Q: The site on RelE, a bacterial addiction module toxin, includes the protein's only cysteine. How does this antibody Fv meet it?

Target: MLKPIIWIGSSLKDLKEFPKEVQREFGYALCQAQMNKKHHRTNPLKGFDGVMEIVSDYDKDTYRGIYTYKLGVNIYVLHTFKKKSKKGIKTPKEEIEVIKQRLKRAKEIAEGK

Starting Fv: VH: EVQLVESGGGLVQPGGSLRLSCAASGLTFSNNMIRWVRQAPGKGLEWVSLIFLGILILYADSVKGRFIISRHNSKNILYLQMNSLRAEDTAVYFCARAGGGNGMDVWGQGTAVTVSA VL: DIQLTQSPSFLSASVGDRVTITCRASQGLPDNPAWYQQKPGRAPKLLIYAASNLLSGVPSRFSGSGSGTVFTLTISSLQPEDFATYYCQQEKYFTLTFGQGTKLEIK

Folding the sequences together gives this model.
Amino acid sequence: MLKPIIWIGSSLKDLKEFPKEVQREFGYALCQAQMNKKHHRTNPLKGFDGVMEIVSDYDKDTYRGIYTYKLGVNIYVLHTFKKKSKKGIKTPKEEIEVIKQRLKRAKEIAEGK
Amino acid sequence: EVQLVESGGGLVQPGGSLRLSCAASGLTFSNNMIRWVRQAPGKGLEWVSLIFLGILILYADSVKGRFIISRHNSKNILYLQMNSLRAEDTAVYFCARAGGGNGMDVWGQGTAVTVSA
Amino acid sequence: DIQLTQSPSFLSASVGDRVTITCRASQGLPDNPAWYQQKPGRAPKLLIYAASNLLSGVPSRFSGSGSGTVFTLTISSLQPEDFATYYCQQEKYFTLTFGQGTKLEIK
């Protein structure tokens, strides 16, 4: 049985605006997560417990997908965003705040609130 | 409990169009990977297309540009619009759900499409 | 594209026999293959996923093994209801490829 995916906030809408190859790679990584497997382009997100980051490079840009699977029976996709090339190696503070806010929302859903 | 039912197959002339339906119960398309797979008479299985999580749509090279997968907005129904049909598109068309290990664990009964003059 | 070649294409065997069907991939598989049984006029039925995992409700006489480029489906003691065509299947980045099939006839 594949774990269901729950999309938090605009994470699905934002992903749909990405290039199709990025959508394909994120889709594949999320399918692996639904099967309790780790896609080779995913890593733990530093500073968060149980949160994974999918990284997809396409046409000089980097796209990131943030999800967690340690909240009950679901995969929660918290954020998907484009990181413009060479703007730095860290996730921008604005994106980190979105992740924190949506992780809180995902925890509420997992607890039945 | 999960069930997939195809419909809309029939006889059509080359160059014609046909729309297949896949109705689902016990699942939602937004949480599943659904594929179309076809089988020509007396032949093996051939992947045609997929929709995954409502966001990813892919086609086999043999049908790209001619076949269009879509969803009904409010009903649990998936469509395969087949345009510019050719004799080699003659097959039984199945919709199937991907399960564990990239296998397809739920299949519909299939709907037959015949393309002939 | 990954190509799957099954051997044999046709097999005739008696009830009680041990039957082995081989699936060879043209290159190493990122995920291990699935195996299906298909009877005439019916949809395929998943037997084995990820090379060796038996789907719930499938008889224990069916088993799968292999890795890399060579995989096998084994029926340890053939039963009359095992008359069918068998397919292996792989997936790479959402693209599926099926073997050409092995038709098993019961003597």

A: Numbering each chain sequentially, heavy-chain Met33 and Phe52 rest on that helical cysteine, target Cys31, while the light chain reaches target Arg24, Tyr28 and Lys37. Every structure and binding effect here is computed, not measured.

Q: In the model, do heavy-chain L53W and light-chain Y93A tighten or loosen the complex?

A: They loosen the modelled complex. Heavy-chain Leu53 originally touches target Ile5, and light-chain Tyr93 lies against target Arg24 and Tyr28. The candidate has no reliable pose, so the cause is unclear.

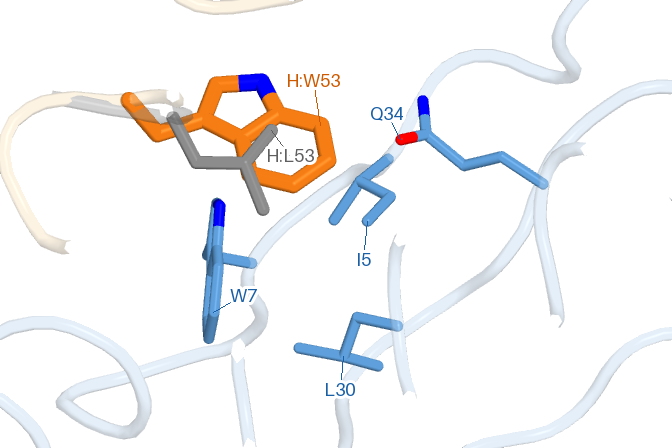
Heavy-chain L53W near target Ile5 and Trp7, with the old side chain gray, the new one orange and target residues blue. Each close-up shows one of several predicted models, with close polar atoms joined by dashes; only those that persist from model to model count as bonds in the text.

Q: Evaluate heavy-chain M33L and L58E: better binder, worse or equivalent?

A: Better, as predicted. In CDR-H1, Leu33 keeps the contact with target Cys31. In CDR-H2, Glu58 replaces a hydrophobic contact with a salt bridge to target Arg24, a plausible source of the gain, though neither mutation is tested alone. This candidate becomes the incumbent.

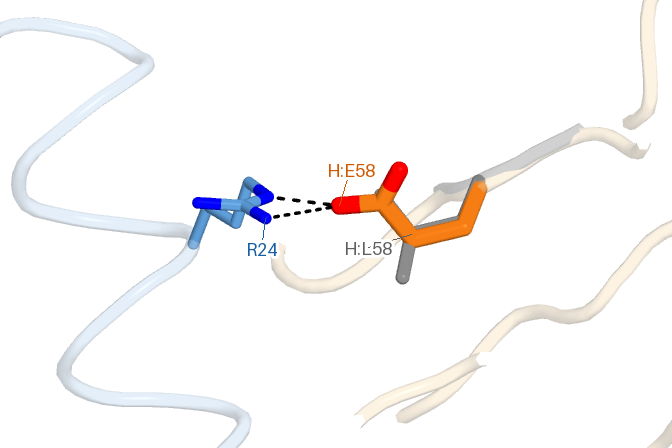
Heavy-chain L58E beside target Arg24, with the old binder laid onto the new pose.

Q: Do heavy-chain N31R, L33V and N102D, plus light-chain L55G, improve binding?

A: No, predicted binding drops. Heavy-chain Arg31 trades asparagine's hydrogen bonds to target Ile5 and Gln34 for one to the Leu2 backbone, and the shorter Val33 only grazes target Cys31. Either could cost grip. The other two positions make little or no contact.

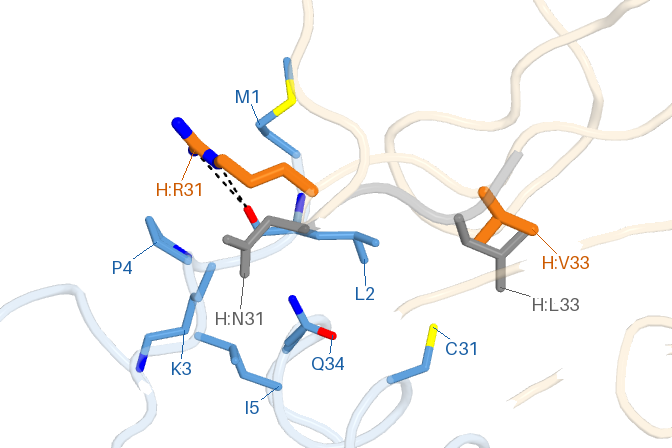
Heavy-chain N31R and L33V near target Leu2, Pro4, Ile5 and Cys31.

Q: Do heavy-chain F52R and G100V tighten or loosen the modelled complex?

A: They loosen it greatly, and no dependable pose emerges. The incumbent's Phe52 covers target Ile5, Gly27, Leu30, Cys31 and Gln34, while its Gly100 has no lasting contact. A charge probably suits that largely nonpolar patch poorly.

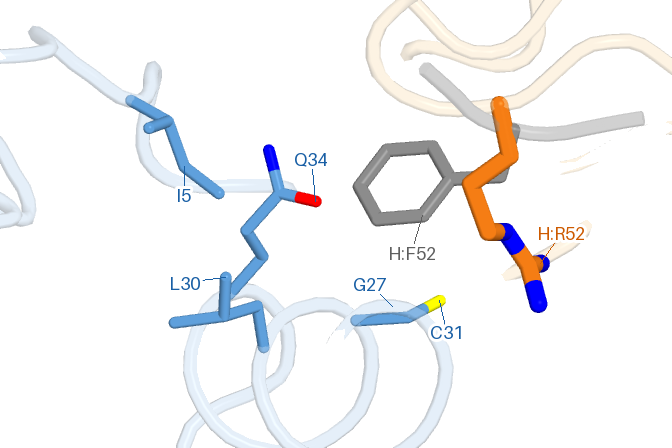
Heavy-chain F52R near target Gly27, Leu30 and Cys31.

Q: How do heavy-chain L56Q, G99I, G100W and G101Y rate?

A: Worse, by prediction. Gln56 keeps target Arg24 but loses Gly27. In CDR-H3, Ile99 reaches target Met1, Trp100 makes only glancing contact, and Tyr101 meets target Gln32, Met35 and Lys37. Meanwhile, heavy-chain Leu33 leaves target Cys31 and Phe52 leaves target Leu30, which may outweigh the additions.

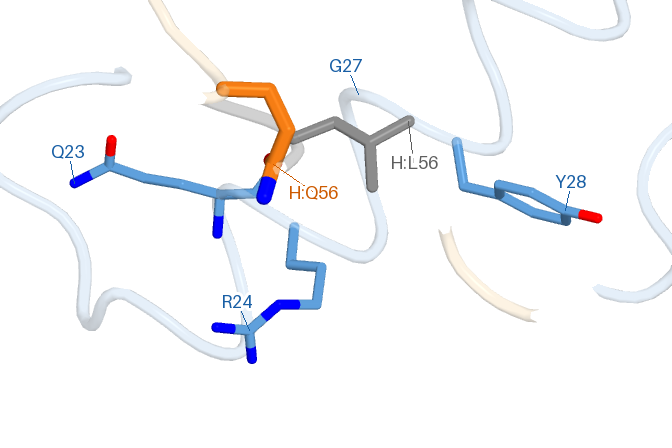
Heavy-chain L56Q near target Arg24 and Gly27.

Q: Does binding rise with heavy-chain F52W and light-chain Y93R?

A: No, predicted binding stays about the same. Trp52 covers much the same patch and hydrogen-bonds to target Gln34, but Arg93 hardly reaches target Tyr28, where tyrosine made firm contact. The effects may cancel, and neither mutation is kept.

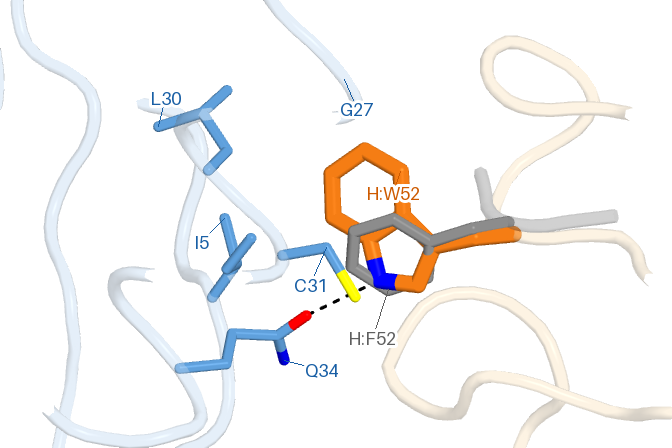
Heavy-chain F52W near target Leu30, Cys31 and Gln34.

Q: Tighter or looser with heavy-chain F52A and L56R?

A: Much looser in the model, with no trustworthy pose. Alanine removes the ring covering the target helix, and arginine puts positive charge where leucine touched target Arg24. Either could be responsible.

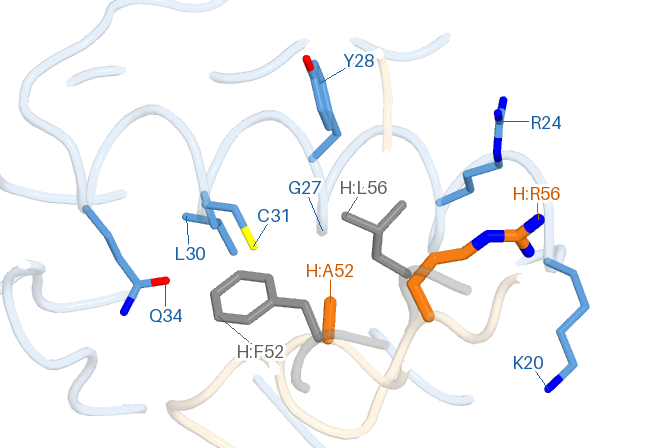
Heavy-chain F52A and L56R near target Arg24, Gly27 and Cys31.

Q: Evaluate heavy-chain L33F and E58F.

A: A far worse predicted binder. Phe33 touches target Leu2 as well as Cys31, but Phe58 contacts target Arg24 without the salt bridge. The pose shifts, and heavy-chain Phe52 loses target Leu30 and Gln34. Lost charge pairing and extra bulk are both suspects.

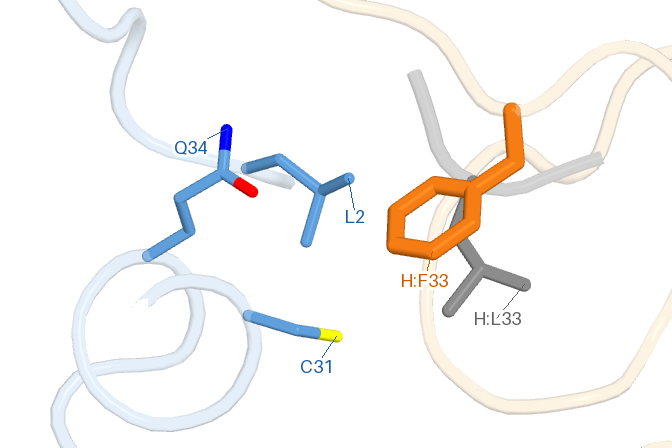
Heavy-chain L33F near target Leu2 and Cys31.

Q: Do heavy-chain L33Y, F52L and L56I, with light-chain L55G, help?

A: No, computed binding falls. Tyr33 gains hydrogen bonds to target Gln34 and the Cys31 backbone, but the pose moves. Leu52 has no stable contact, and Ile56 trades target Arg24 and Gly27 for Gln23. Light-chain 55 stays off the target. The new bonds apparently cannot offset the lost packing.

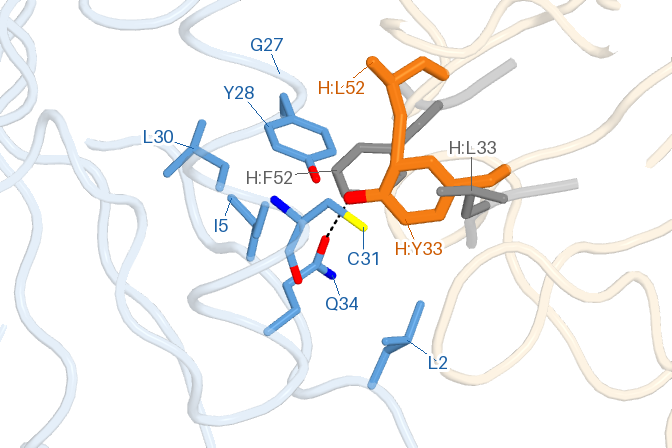
Heavy-chain L33Y and F52L near target Leu30, Cys31 and Gln34.

Q: What do heavy-chain N31K and I55L do to the modelled complex?

A: They loosen it. Leu55 exchanges target Lys16 and Gly27 for Trp7, Leu12, Leu15 and Gln23, a seemingly good hydrophobic match. Lys31, however, gives up target Pro4 and the hydrogen bonds to Ile5 and Gln34, perhaps the greater loss.

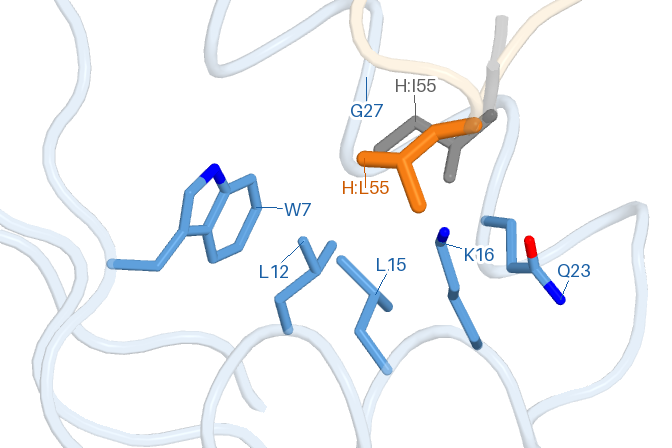
Heavy-chain I55L near target Trp7, Leu12, Leu15 and Gln23.

Q: Better, worse or equivalent: heavy-chain L56Q with light-chain Y93G?

A: Worse in the prediction. Gln56 again loses target Gly27, and Gly93 has no ring to lay against target Tyr28. Light-chain Asp31 gains a hydrogen bond to that tyrosine, apparently too little compensation.

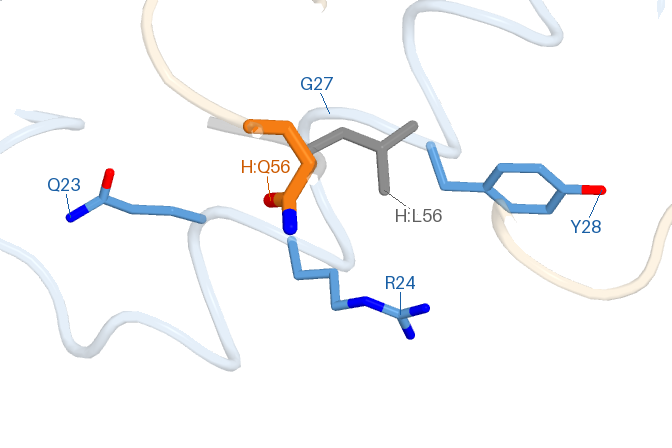
Heavy-chain L56Q near target Arg24, Gly27 and Tyr28.

Q: Do heavy-chain L56M and light-chain Y49R strengthen binding?

A: No, predicted binding is about level. Met56 keeps target Gly27 and swaps Arg24 for Tyr28, suggesting that another flexible nonpolar side chain can serve here. Light-chain 49, in the framework, stays clear of the target. The incumbent stands.

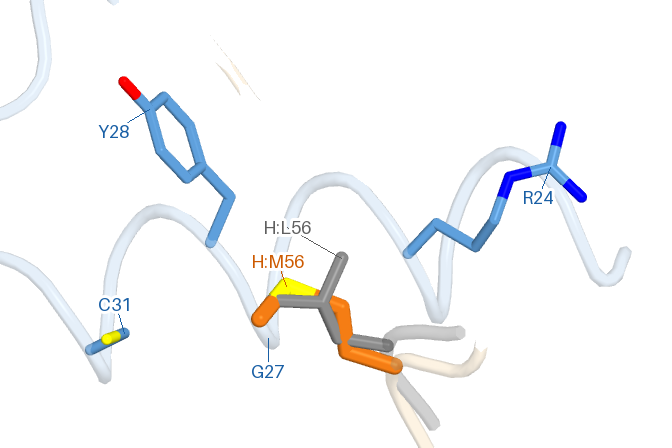
Heavy-chain L56M near target Gly27 and Tyr28.

Q: Do heavy-chain F52K, I55V, E58D and G99A tighten or loosen the complex?

A: They loosen the modelled complex sharply, leaving no credible pose. Lysine replaces the central ring with a charge, while valine and aspartate shorten side chains that reached target Lys16 and Arg24, respectively. Gly99 only brushed target Leu2. The blame cannot be apportioned.

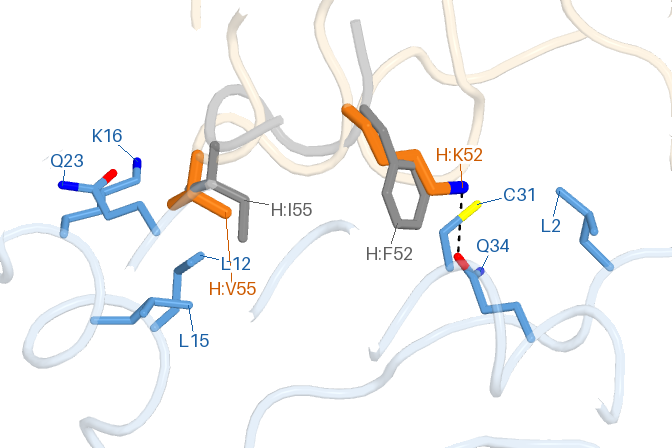
Heavy-chain I55V and F52K near target Leu15, Lys16 and Cys31.

Q: Evaluate heavy-chain F52W, G100L and G101Y with light-chain Y93E.

A: A better predicted binder, and the new incumbent. Trp52 again hydrogen-bonds to target Gln34. Where two glycines offered almost nothing, Leu100 settles against target Met1 and Met35, and Tyr101 hydrogen-bonds to target Met35 and Asn36 while lying against Lys37. Light-chain Glu93 bonds through its backbone to target Tyr28, and light-chain Glu91 gains a salt bridge to target Lys37. Both F52W and G101Y appear in earlier candidates that bring no gain, so the combination probably matters.

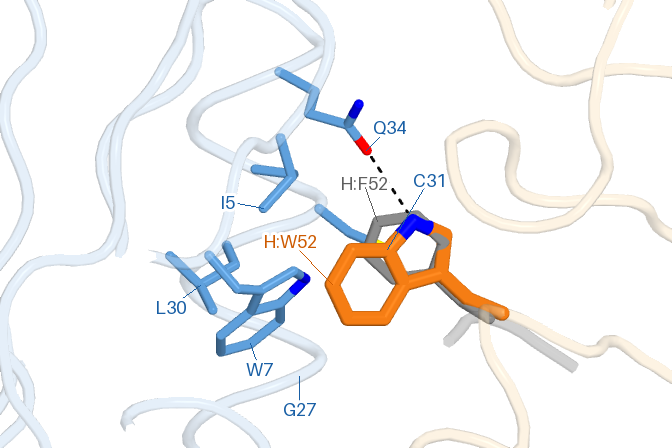
Heavy-chain F52W near target Gly27, Leu30, Cys31 and Gln34.

Q: Does binding improve with heavy-chain N31K, G99Y and Y101R, plus light-chain E91G?

A: No, predicted binding is far weaker. Arg101 loses tyrosine's hydrogen bonds and brings positive charge close to target Lys37, while Gly91 gives up the salt bridge to that lysine and the contacts with target Tyr28. Lys31 again loses target Pro4 and Ile5. Tyr99 reaches target Met1, evidently not enough.

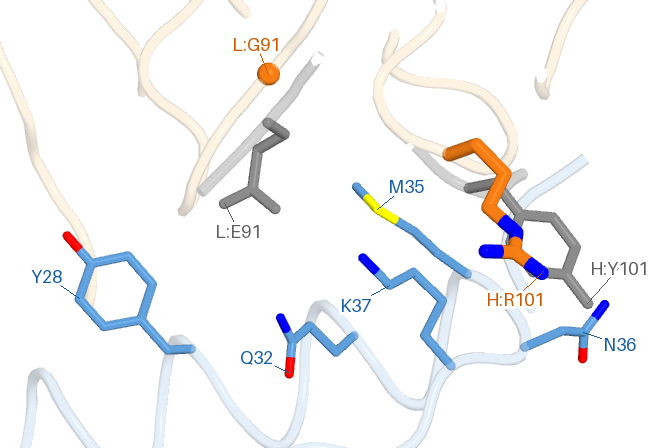
Heavy-chain Y101R and light-chain E91G near target Tyr28, Asn36 and Lys37.

Q: Which design comes out best?

A: The one carrying heavy-chain M33L, F52W, L58E, G100L and G101Y with light-chain Y93E. It is predicted to bind far better than the start, with moderate confidence in its interface.

Final Fv: VH: EVQLVESGGGLVQPGGSLRLSCAASGLTFSNNLIRWVRQAPGKGLEWVSLIWLGILIEYADSVKGRFIISRHNSKNILYLQMNSLRAEDTAVYFCARAGLYNGMDVWGQGTAVTVSA VL: DIQLTQSPSFLSASVGDRVTITCRASQGLPDNPAWYQQKPGRAPKLLIYAASNLLSGVPSRFSGSGSGTVFTLTISSLQPEDFATYYCQQEKEFTLTFGQGTKLEIK

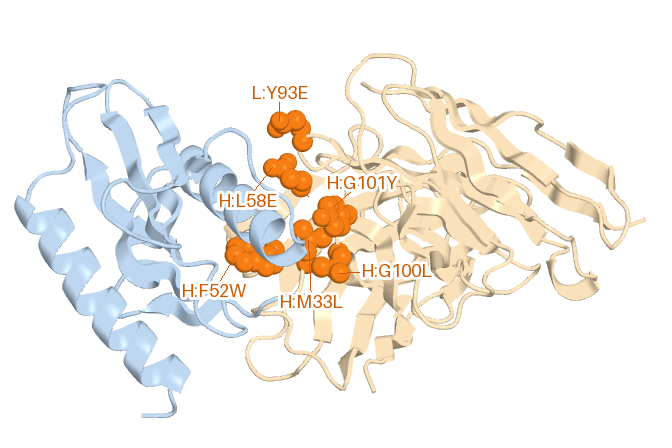
The final complex, with the target pale blue, the binder pale orange and side chains that differ from the start as orange spheres.

Q: What does this target want from a binder?

A: The predictions favor a large aromatic at heavy-chain 52 over target Gly27, Leu30 and Cys31, flanked by leucine at 33 and leucine or methionine at 56. They favor glutamates at heavy-chain 58 and light-chain 91, facing target Arg24 and Lys37. Heavy-chain Asn31 suits the backbone of target Ile5, while heavy-chain Leu100 and Tyr101 together cover target Met1 and the stretch from Met35 to Lys37.

Most mutations come in groups, so the cautions are inferences. The predictions disfavor small, aliphatic or charged residues at heavy-chain 52, long basic ones at heavy-chain 31, glutamine at heavy-chain 56, positive charge facing target Lys37, and added bulk that displaces the packing around target Cys31.